# Fitting a minibinder to sex hormone-binding globulin

The surface covered by the binder lay on the laminin G-like domain of human sex hormone-binding globulin, where loops and short helices formed a nonpolar patch bordered by polar and charged side chains. The starting design, a 67-residue minibinder, met it with its second and third helices and the loop between them. All structures and effects on binding described here were computed, not measured.

Target sequence: GIFLPPGTQAEFNLRDIPQPHAEPWAFSLDLGLKQAAGSGHLLALGTPENPSWLSLHLQDQKVVLSSGSGPGLDLPLVLGLPLQLKLSMSRVVLSQGSKMKALALPPLGLAPLLNLWAKPQGRLFLGALPGEDSSTSFCLNGLWAQGQRLDVDQALNRSHEIWTHSC

Starting binder sequence: GKETAREILKEFEELIDYIEDPEDREKAKEYYELVKLLFANAESEDEMEVIAKRARNVLEVFRERNQ

Structure prediction before any mutation:
Amino acid sequence: GIFLPPGTQAEFNLRDIPQPHAEPWAFSLDLGLKQAAGSGHLLALGTPENPSWLSLHLQDQKVVLSSGSGPGLDLPLVLGLPLQLKLSMSRVVLSQGSKMKALALPPLGLAPLLNLWAKPQGRLFLGALPGEDSSTSFCLNGLWAQGQRLDVDQALNRSHEIWTHSC
Amino acid sequence: GKETAREILKEFEELIDYIEDPEDREKAKEYYELVKLLFANAESEDEMEVIAKRARNVLEVFRERNQ
Repeated sequence: GIFLPPGTQAEFNLRDIPQPHAEPWAFSLDLGLKQAAGSGHLLALGTPENPSWLSLHLQDQKVVLSSGSGPGLDLPLVLGLPLQLKLSMSRVVLSQGSKMKALALPPLGLAPLLNLWAKPQGRLFLGALPGEDSSTSFCLNGLWAQGQRLDVDQALNRSHEIWTHSC
Repeated sequence: GKETAREILKEFEELIDYIEDPEDREKAKEYYELVKLLFANAESEDEMEVIAKRARNVLEVFRERNQ
């Protein structure tokens, strides 16, 4: 697996992630966590100027999904089970194994988020956000966006402390 | 550009009138409102082009399902 020590980060251009033809404003993420500790961000979608339009963070042994200013969803973290996030025009679904929670939003509530792929600065942030005092460390089996495995070695602004094949 | 966005929105309007299945029609209306909002808020020609490409894909899917 891939180990992210506290305070480390990697970024991916959302424009490099393939878009499904039939549902071009849908997005799915799969995150395989083997180990996780501390509090802080696991993953976020946004831009460098505003990095957490949508975020997954670790707090009190829960994975918490946040979308801007309000509380979102949370699930107890279960290591070894894939964590899945699915976005559509009006719904966010967070699931792990047979457990899932969904948040329904107004019909266009996710429109700005779902259009990040059209922005040249649209990013998927893995690990600590810029300037975050994060204590979170975690080990990934892998990270998939739209079914495509993301290669941390090819990431932008990759922390050199991130270790491939170390967990 | 602006002309392309106008053309795409007109295509959606015509398609919506053509769709007989109520579920498909409502979904097409949702995409229409989304595309209209995204074009209105686009900040660059590059962003307009991505929106247009995605919108055309949606139009193609609905046209094929309703032939």

Each mutant was made from, and compared with, the baseline: the best design so far, initially the starting one.

## 1. Positions 38, 41 and 43

Binder leucine 38 was changed to isoleucine, asparagine 41 to alanine and glutamate 43 to aspartate. Leu38 had rested on target Trp25, Ala111 and Asn115, Asn41 had no consistent partner, and Glu43 had formed a salt bridge with target Lys119.

The mutant was predicted to impair binding severely. It could not be placed reliably on the target, so no contact or single replacement could be blamed.

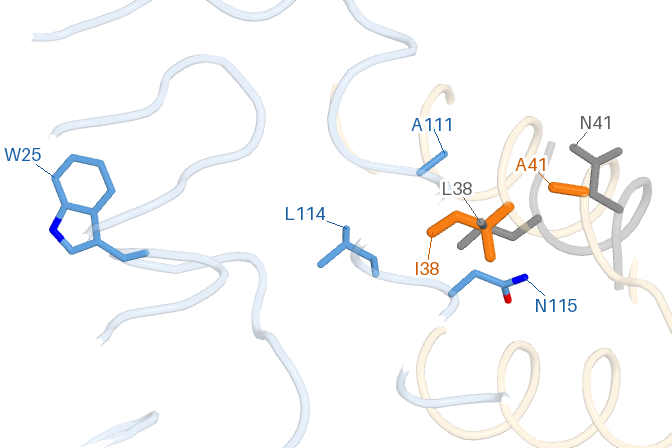
Binder leucine 38 to isoleucine and asparagine 41 to alanine, with old side chains gray, new ones orange, and target Trp25, Ala111, Leu114 and Asn115 blue. These views use one predicted model apiece and draw its polar contacts as dashes; some don't hold up in repeat predictions, and the text doesn't count them.

## 2. Positions 27, 57 and 58

This mutant changed binder lysine 27 to arginine, asparagine 57 to isoleucine and valine 58 to serine. Lys27 had grazed target Glu23, Asn57 had hydrogen-bonded to target His21, and Val58 had leaned on target Pro24.

Binding was predicted to be impaired, and the binder's placement was uncertain. Isoleucine's side chain cannot hydrogen-bond and serine offers little nonpolar surface, so either may have loosened the hold on this target loop.

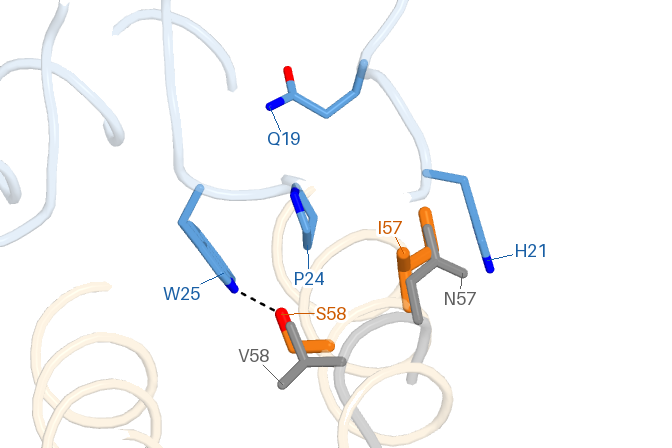
Binder asparagine 57 to isoleucine and valine 58 to serine, near target His21 and Pro24.

## 3. Position 38

Binder leucine 38, on helix 2 against target Trp25, Ala111 and Asn115, was changed to valine.

Predicted binding hardly moved, and the baseline stood. Val38 lost target Ala111 but kept Trp25 and Asn115, while binder Leu37 picked up target Pro107 and Ala111. The neighbour may have compensated for the shorter side chain.

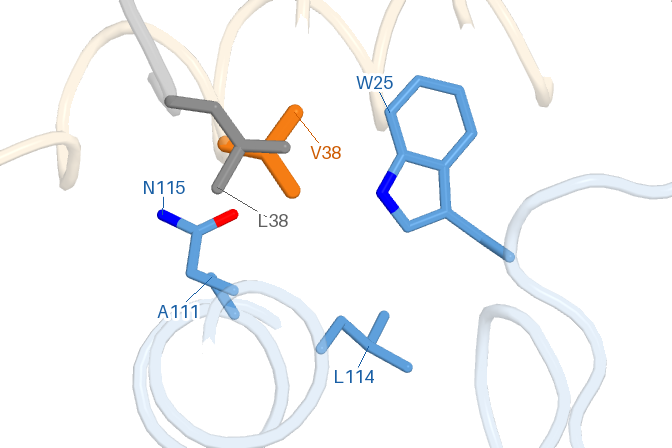
Binder leucine 38 to valine, with target Trp25, Ala111 and Asn115.

## 4. Positions 38, 43 and 66

The binder replacements were leucine 38 to isoleucine, glutamate 43 to aspartate and asparagine 66 to histidine. Leu38 had touched the patch around target Trp25, Glu43 had paired with target Lys119, and Asn66 had no lasting contact.

No real change in binding was predicted, and none was kept. Ile38 still reached target Trp25 and Asn115, and Asp43 preserved the salt bridge. Both had appeared in mutant 1, so suspicion there fell on asparagine 41 to alanine, although the contacts offered no reason.

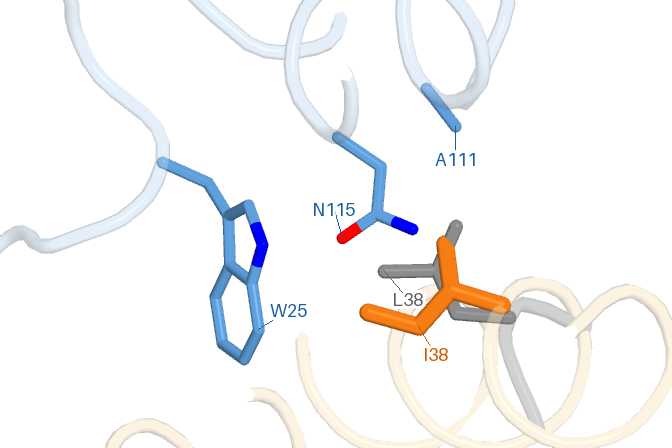
Binder leucine 38 to isoleucine, with target Trp25, Ala111 and Asn115.

## 5. Positions 30, 50 and 55

Binder glutamate 30 went to methionine, valine 50 to glutamate and alanine 55 to leucine. Val50 had sat against target Ala118, whereas Glu30 had only brushed target Met89 and Leu108, and Ala55 target Trp25.

Together they were predicted to impair binding greatly, and no dependable complex emerged. Putting a charge against the target's nonpolar Ala118 was a plausible cause, but was never tested alone.

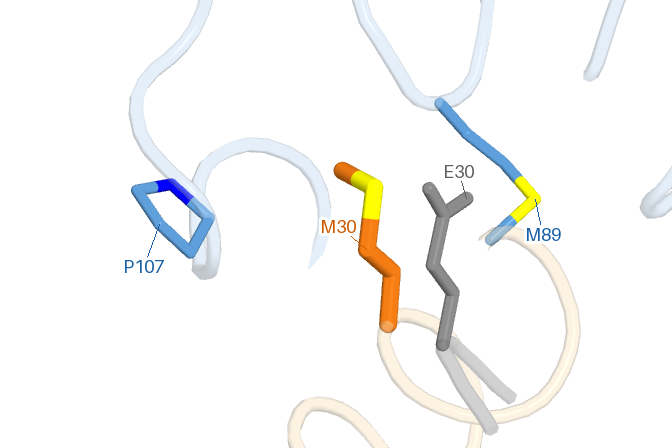
Binder glutamate 30 to methionine, with target Met89 and Pro107.

## 6. Position 29

Binder lysine 29, on helix 2 with no regular target contact, was changed to glutamate.

This was predicted to impair binding, and left the binding geometry unresolved. Contacts did not explain it, though reversing a charge can alter helix stability or longer-range electrostatics.

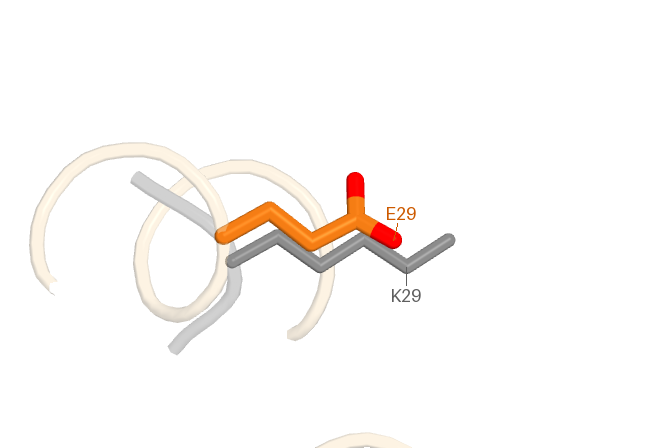
Binder lysine 29 to glutamate, with no target residue near enough to draw.

## 7. Positions 34 and 37

Binder leucine 34 was changed to valine and leucine 37 to tyrosine. Leu34 had nestled among target Trp25, Met89, Leu108 and Ala111, while Leu37 had skimmed the latter two.

The pair was predicted to impair binding. Without a trustworthy model of the complex, the cause remained open; the combination may have fitted poorly as this baseline sat on the target.

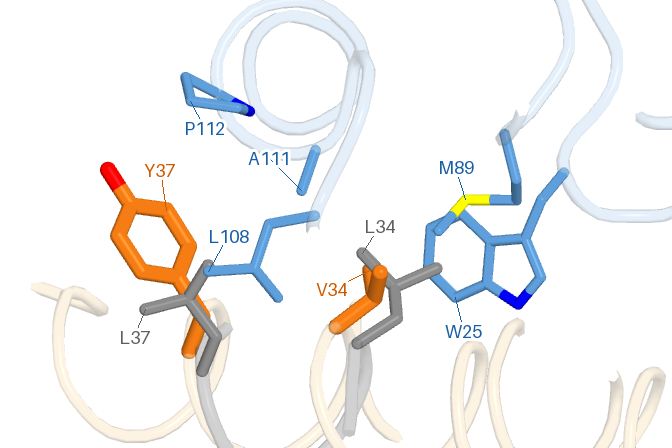
Binder leucine 34 to valine and leucine 37 to tyrosine, with target Trp25, Met89, Leu108 and Ala111.

## 8. Positions 34 and 37

The same binder residues, facing target Leu108 and Ala111, were changed differently: leucine 34 to proline and leucine 37 to isoleucine.

A large impairment of binding was predicted, with no clear placement. Proline lacks the backbone hydrogen that helices use for bonding, so it probably distorted helix 2.

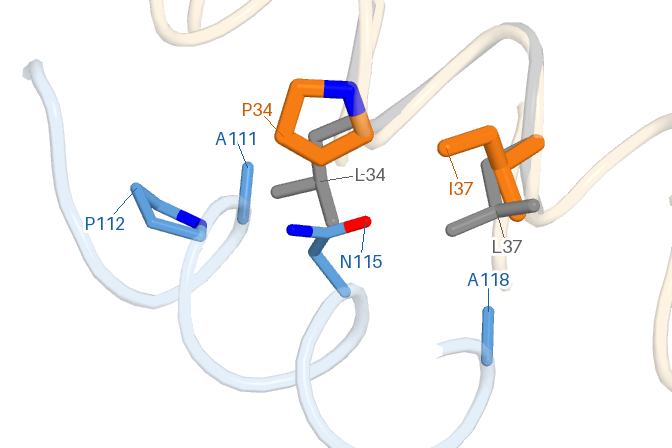
Binder leucine 34 to proline and leucine 37 to isoleucine, with the old binder overlaid on the new pose near target Ala111, Pro112 and Asn115.

## 9. Position 43

Binder glutamate 43, the loop residue paired with target Lys119, was shortened to aspartate.

Binding was predicted to stay about the same, so the baseline remained. Asp43 kept the salt bridge, suggesting that the loop and the flexible lysine could accommodate either length.

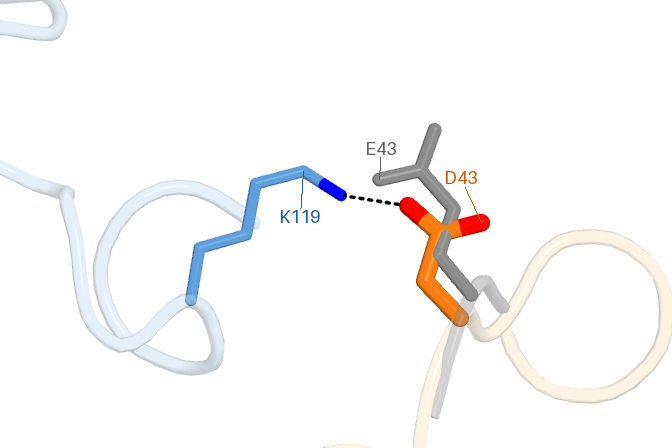
Binder glutamate 43 to aspartate, with target Lys119.

## 10. Position 38

Binder leucine 38, in contact with target Trp25, Ala111 and Asn115, was enlarged to phenylalanine.

The replacement left predicted binding essentially unchanged and was not kept. The ring added target Leu114, but binder Glu43 lost its salt bridge and binder Glu47 its hydrogen bond to target Asn115. Gains and losses may have cancelled.

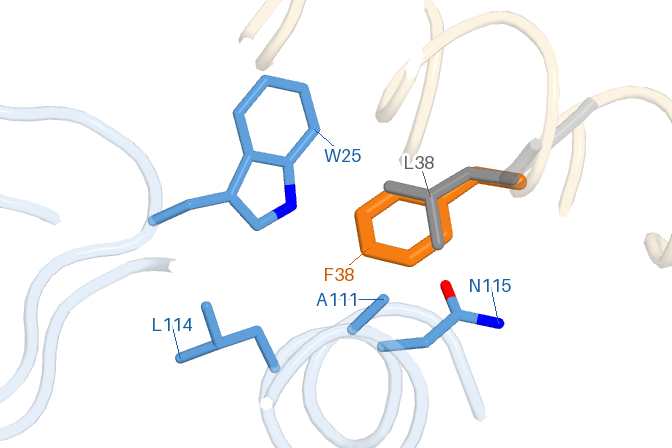
Binder leucine 38 to phenylalanine, with target Trp25, Ala111, Leu114 and Asn115.

## 11. Positions 46 and 51

On binder helix 3, aspartate 46 went to serine and isoleucine 51 to tyrosine. Asp46 had lightly touched target Arg15, and Ile51 target Trp25 and Asn115.

The mutant was predicted to impair binding sharply, and its contacts could not be assigned reliably. Tyrosine may have been too bulky, or serine may have removed a useful charge attraction.

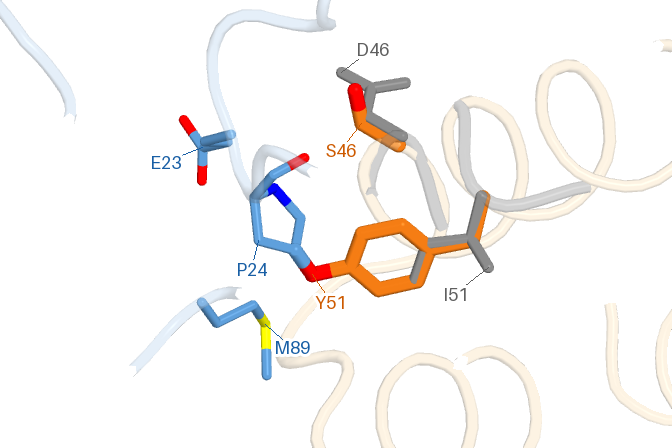
Binder isoleucine 51 to tyrosine and aspartate 46 to serine, with the old binder overlaid on the new pose near target Glu23, Pro24 and Met89.

## 12. Position 54

Binder arginine 54 was changed to glutamine. From helix 3, it had lain against target Gln19, Pro24, Trp25 and Trp117, hydrogen-bonding to Gln19 and the backbone of Pro24.

The replacement was predicted to improve binding, and this mutant became the baseline. Gln54 touched target Leu114 and hydrogen-bonded to that residue's backbone, while its own backbone bonded to target Gln19. Binder Tyr31, Leu34 and Val35 all ceased packing against target Trp25, with Tyr31 gaining target Ala22 and Leu34 target Leu110. Removing the long, charged arginine seemingly let both helices settle differently.

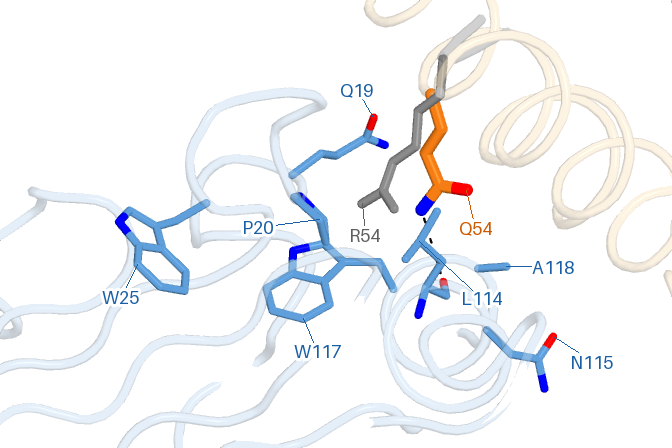
Binder arginine 54 to glutamine, with target Gln19, Trp25, Leu114 and Trp117.

## 13. Positions 34 and 60

Binder leucine 34 went to valine and glutamate 60 to aspartate. In this baseline, Leu34 had touched target Met89, Leu108, Leu110, Ala111 and Leu114, while Glu60 had no stable partner.

The pair was predicted to improve binding greatly, and both were carried forward. Val34 retained target Met89, Leu108 and Ala111, binder Tyr31 gained target Leu110, and binder Glu33 gained target Leu108. Asp60 still lacked a partner. A smaller residue at 34 may have suited the resettled helix, although the two replacements were not separated. Valine here had also been part of mutant 7, with a different baseline and companion.

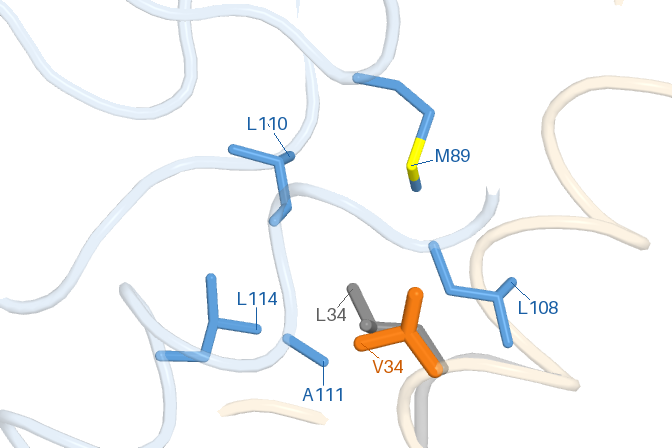
Binder leucine 34 to valine, with target Met89, Leu108, Leu110 and Ala111.

## 14. Positions 37, 38 and 54

This mutant changed binder leucine 37 to tyrosine, leucine 38 to valine and glutamine 54 to phenylalanine. Leu37 had grazed target Leu108 and Ala111; Leu38 had covered target Ala111, Leu114 and Asn115; and Gln54 had hydrogen-bonded with target Gln19 and Leu114.

Binding was predicted to improve, and all three entered the baseline. Tyr37 lay more fully against target Leu108 and Ala111, Val38 kept only Ala111, and Phe54 met target Pro20, His21 and Leu114. The broad aromatic rings plausibly improved packing, but no replacement could be credited alone.

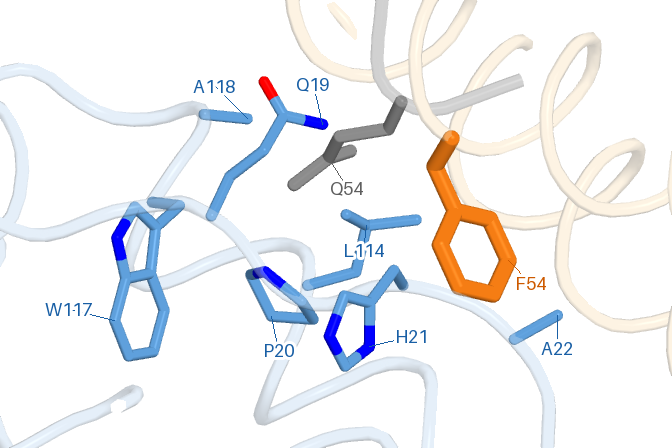
Binder glutamine 54 to phenylalanine, with target Pro20, His21 and Leu114.

## 15. Positions 31, 41 and 54

Binder tyrosine 31 was changed to phenylalanine, asparagine 41 to glutamine and phenylalanine 54 to arginine. Tyr31 had touched target Ala22, Glu23 and Met89, hydrogen-bonding to Glu23. The backbone of Asn41 had bonded to target Lys119, and Phe54 had rested on target Pro20, His21 and Leu114.

These replacements were predicted to impair binding severely and were dropped. The binder shifted: Phe31 lay on target Trp25 and Met89, Gln41 had no consistent contact, and Arg54 reached target Ile17, Gln19, Leu114 and Trp117. Mutant 12 made arginine a likely culprit, though losing the tyrosine hydroxyl may also have mattered.

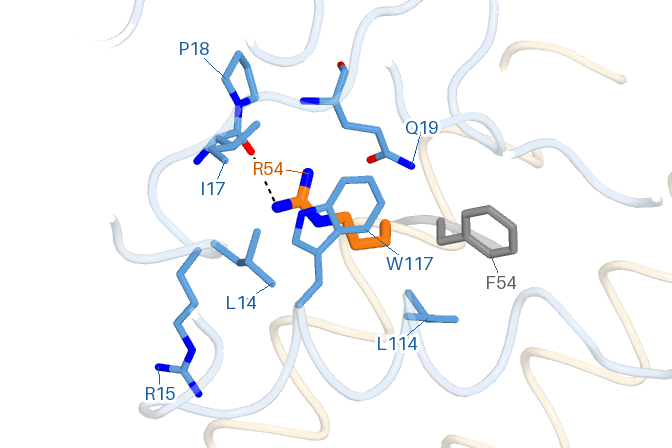
Binder phenylalanine 54 to arginine, with target Ile17, Gln19, Leu114 and Trp117.

## 16. Position 41

Binder asparagine 41, whose backbone had bonded to target Lys119, was changed to glutamine alone.

Predicted binding was about level, and the baseline stayed. Gln41 kept the backbone bond and added a hydrogen bond to target Asn115, perhaps gaining little over bonding with water. This pointed to the other two replacements as the trouble in mutant 15.

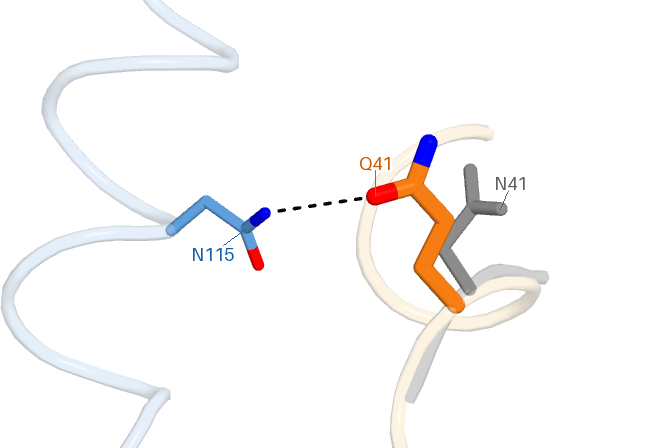
Binder asparagine 41 to glutamine, with target Asn115.

## The best design

Mutant 14 was the best overall: GKETAREILKEFEELIDYIEDPEDREKAKEYYEVVKYVFANAESEDEMEVIAKFARNVLDVFRERNQ

It carried leucine 34 to valine, leucine 37 to tyrosine, leucine 38 to valine, arginine 54 to phenylalanine and glutamate 60 to aspartate. Together these were predicted to improve binding greatly over the start, with a confidently modelled interface.

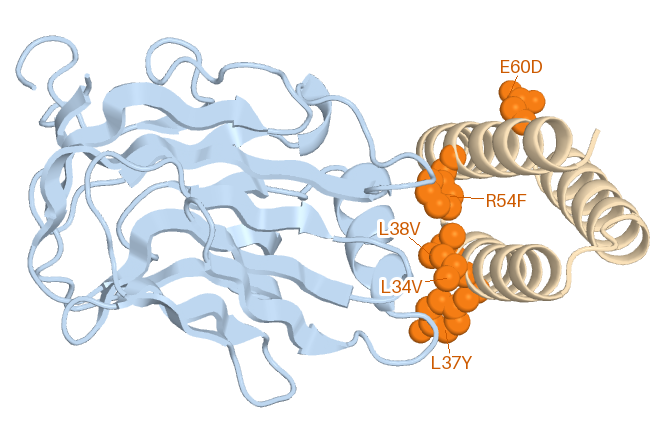
The whole final complex, with the target pale blue, the binder pale orange and side chains that differ from the start as orange spheres.

## What this target wants from a binder

On binder helix 2, the predictions favored nonpolar cover for target Met89, Leu108, Leu110 and Ala111. Compact Val34 and aromatic Tyr37 supplied it, though the pair was disfavored while Arg54 remained. Binder Tyr31 joined this patch to target Glu23, and position 38 tolerated nonpolar side chains of several sizes.

On helix 3, they favored an uncharged residue at 54: glutamine or, in the best combination, phenylalanine against target Pro20, His21 and Leu114. The best design also kept binder Val50 against target Trp117 and Ala118, and binder Asn57, Val58 and Val61 along the target loop from His21 to Glu23. Complementary charges flanked these contacts, with binder Glu43 and Glu47 facing target Lys119, and binder Lys27 and Arg65 facing target Glu23.

The predictions argued against arginine at binder position 54 and glutamate at 29. Less certainly, because they came only in combinations, they disfavored proline at 34, alanine at 41, a charge at 50, a bulky ring at 51, and giving up Asn57 and Val58. Added contacts alone did not ensure better predicted binding, and replacements rejected on one baseline could be worth retrying on another.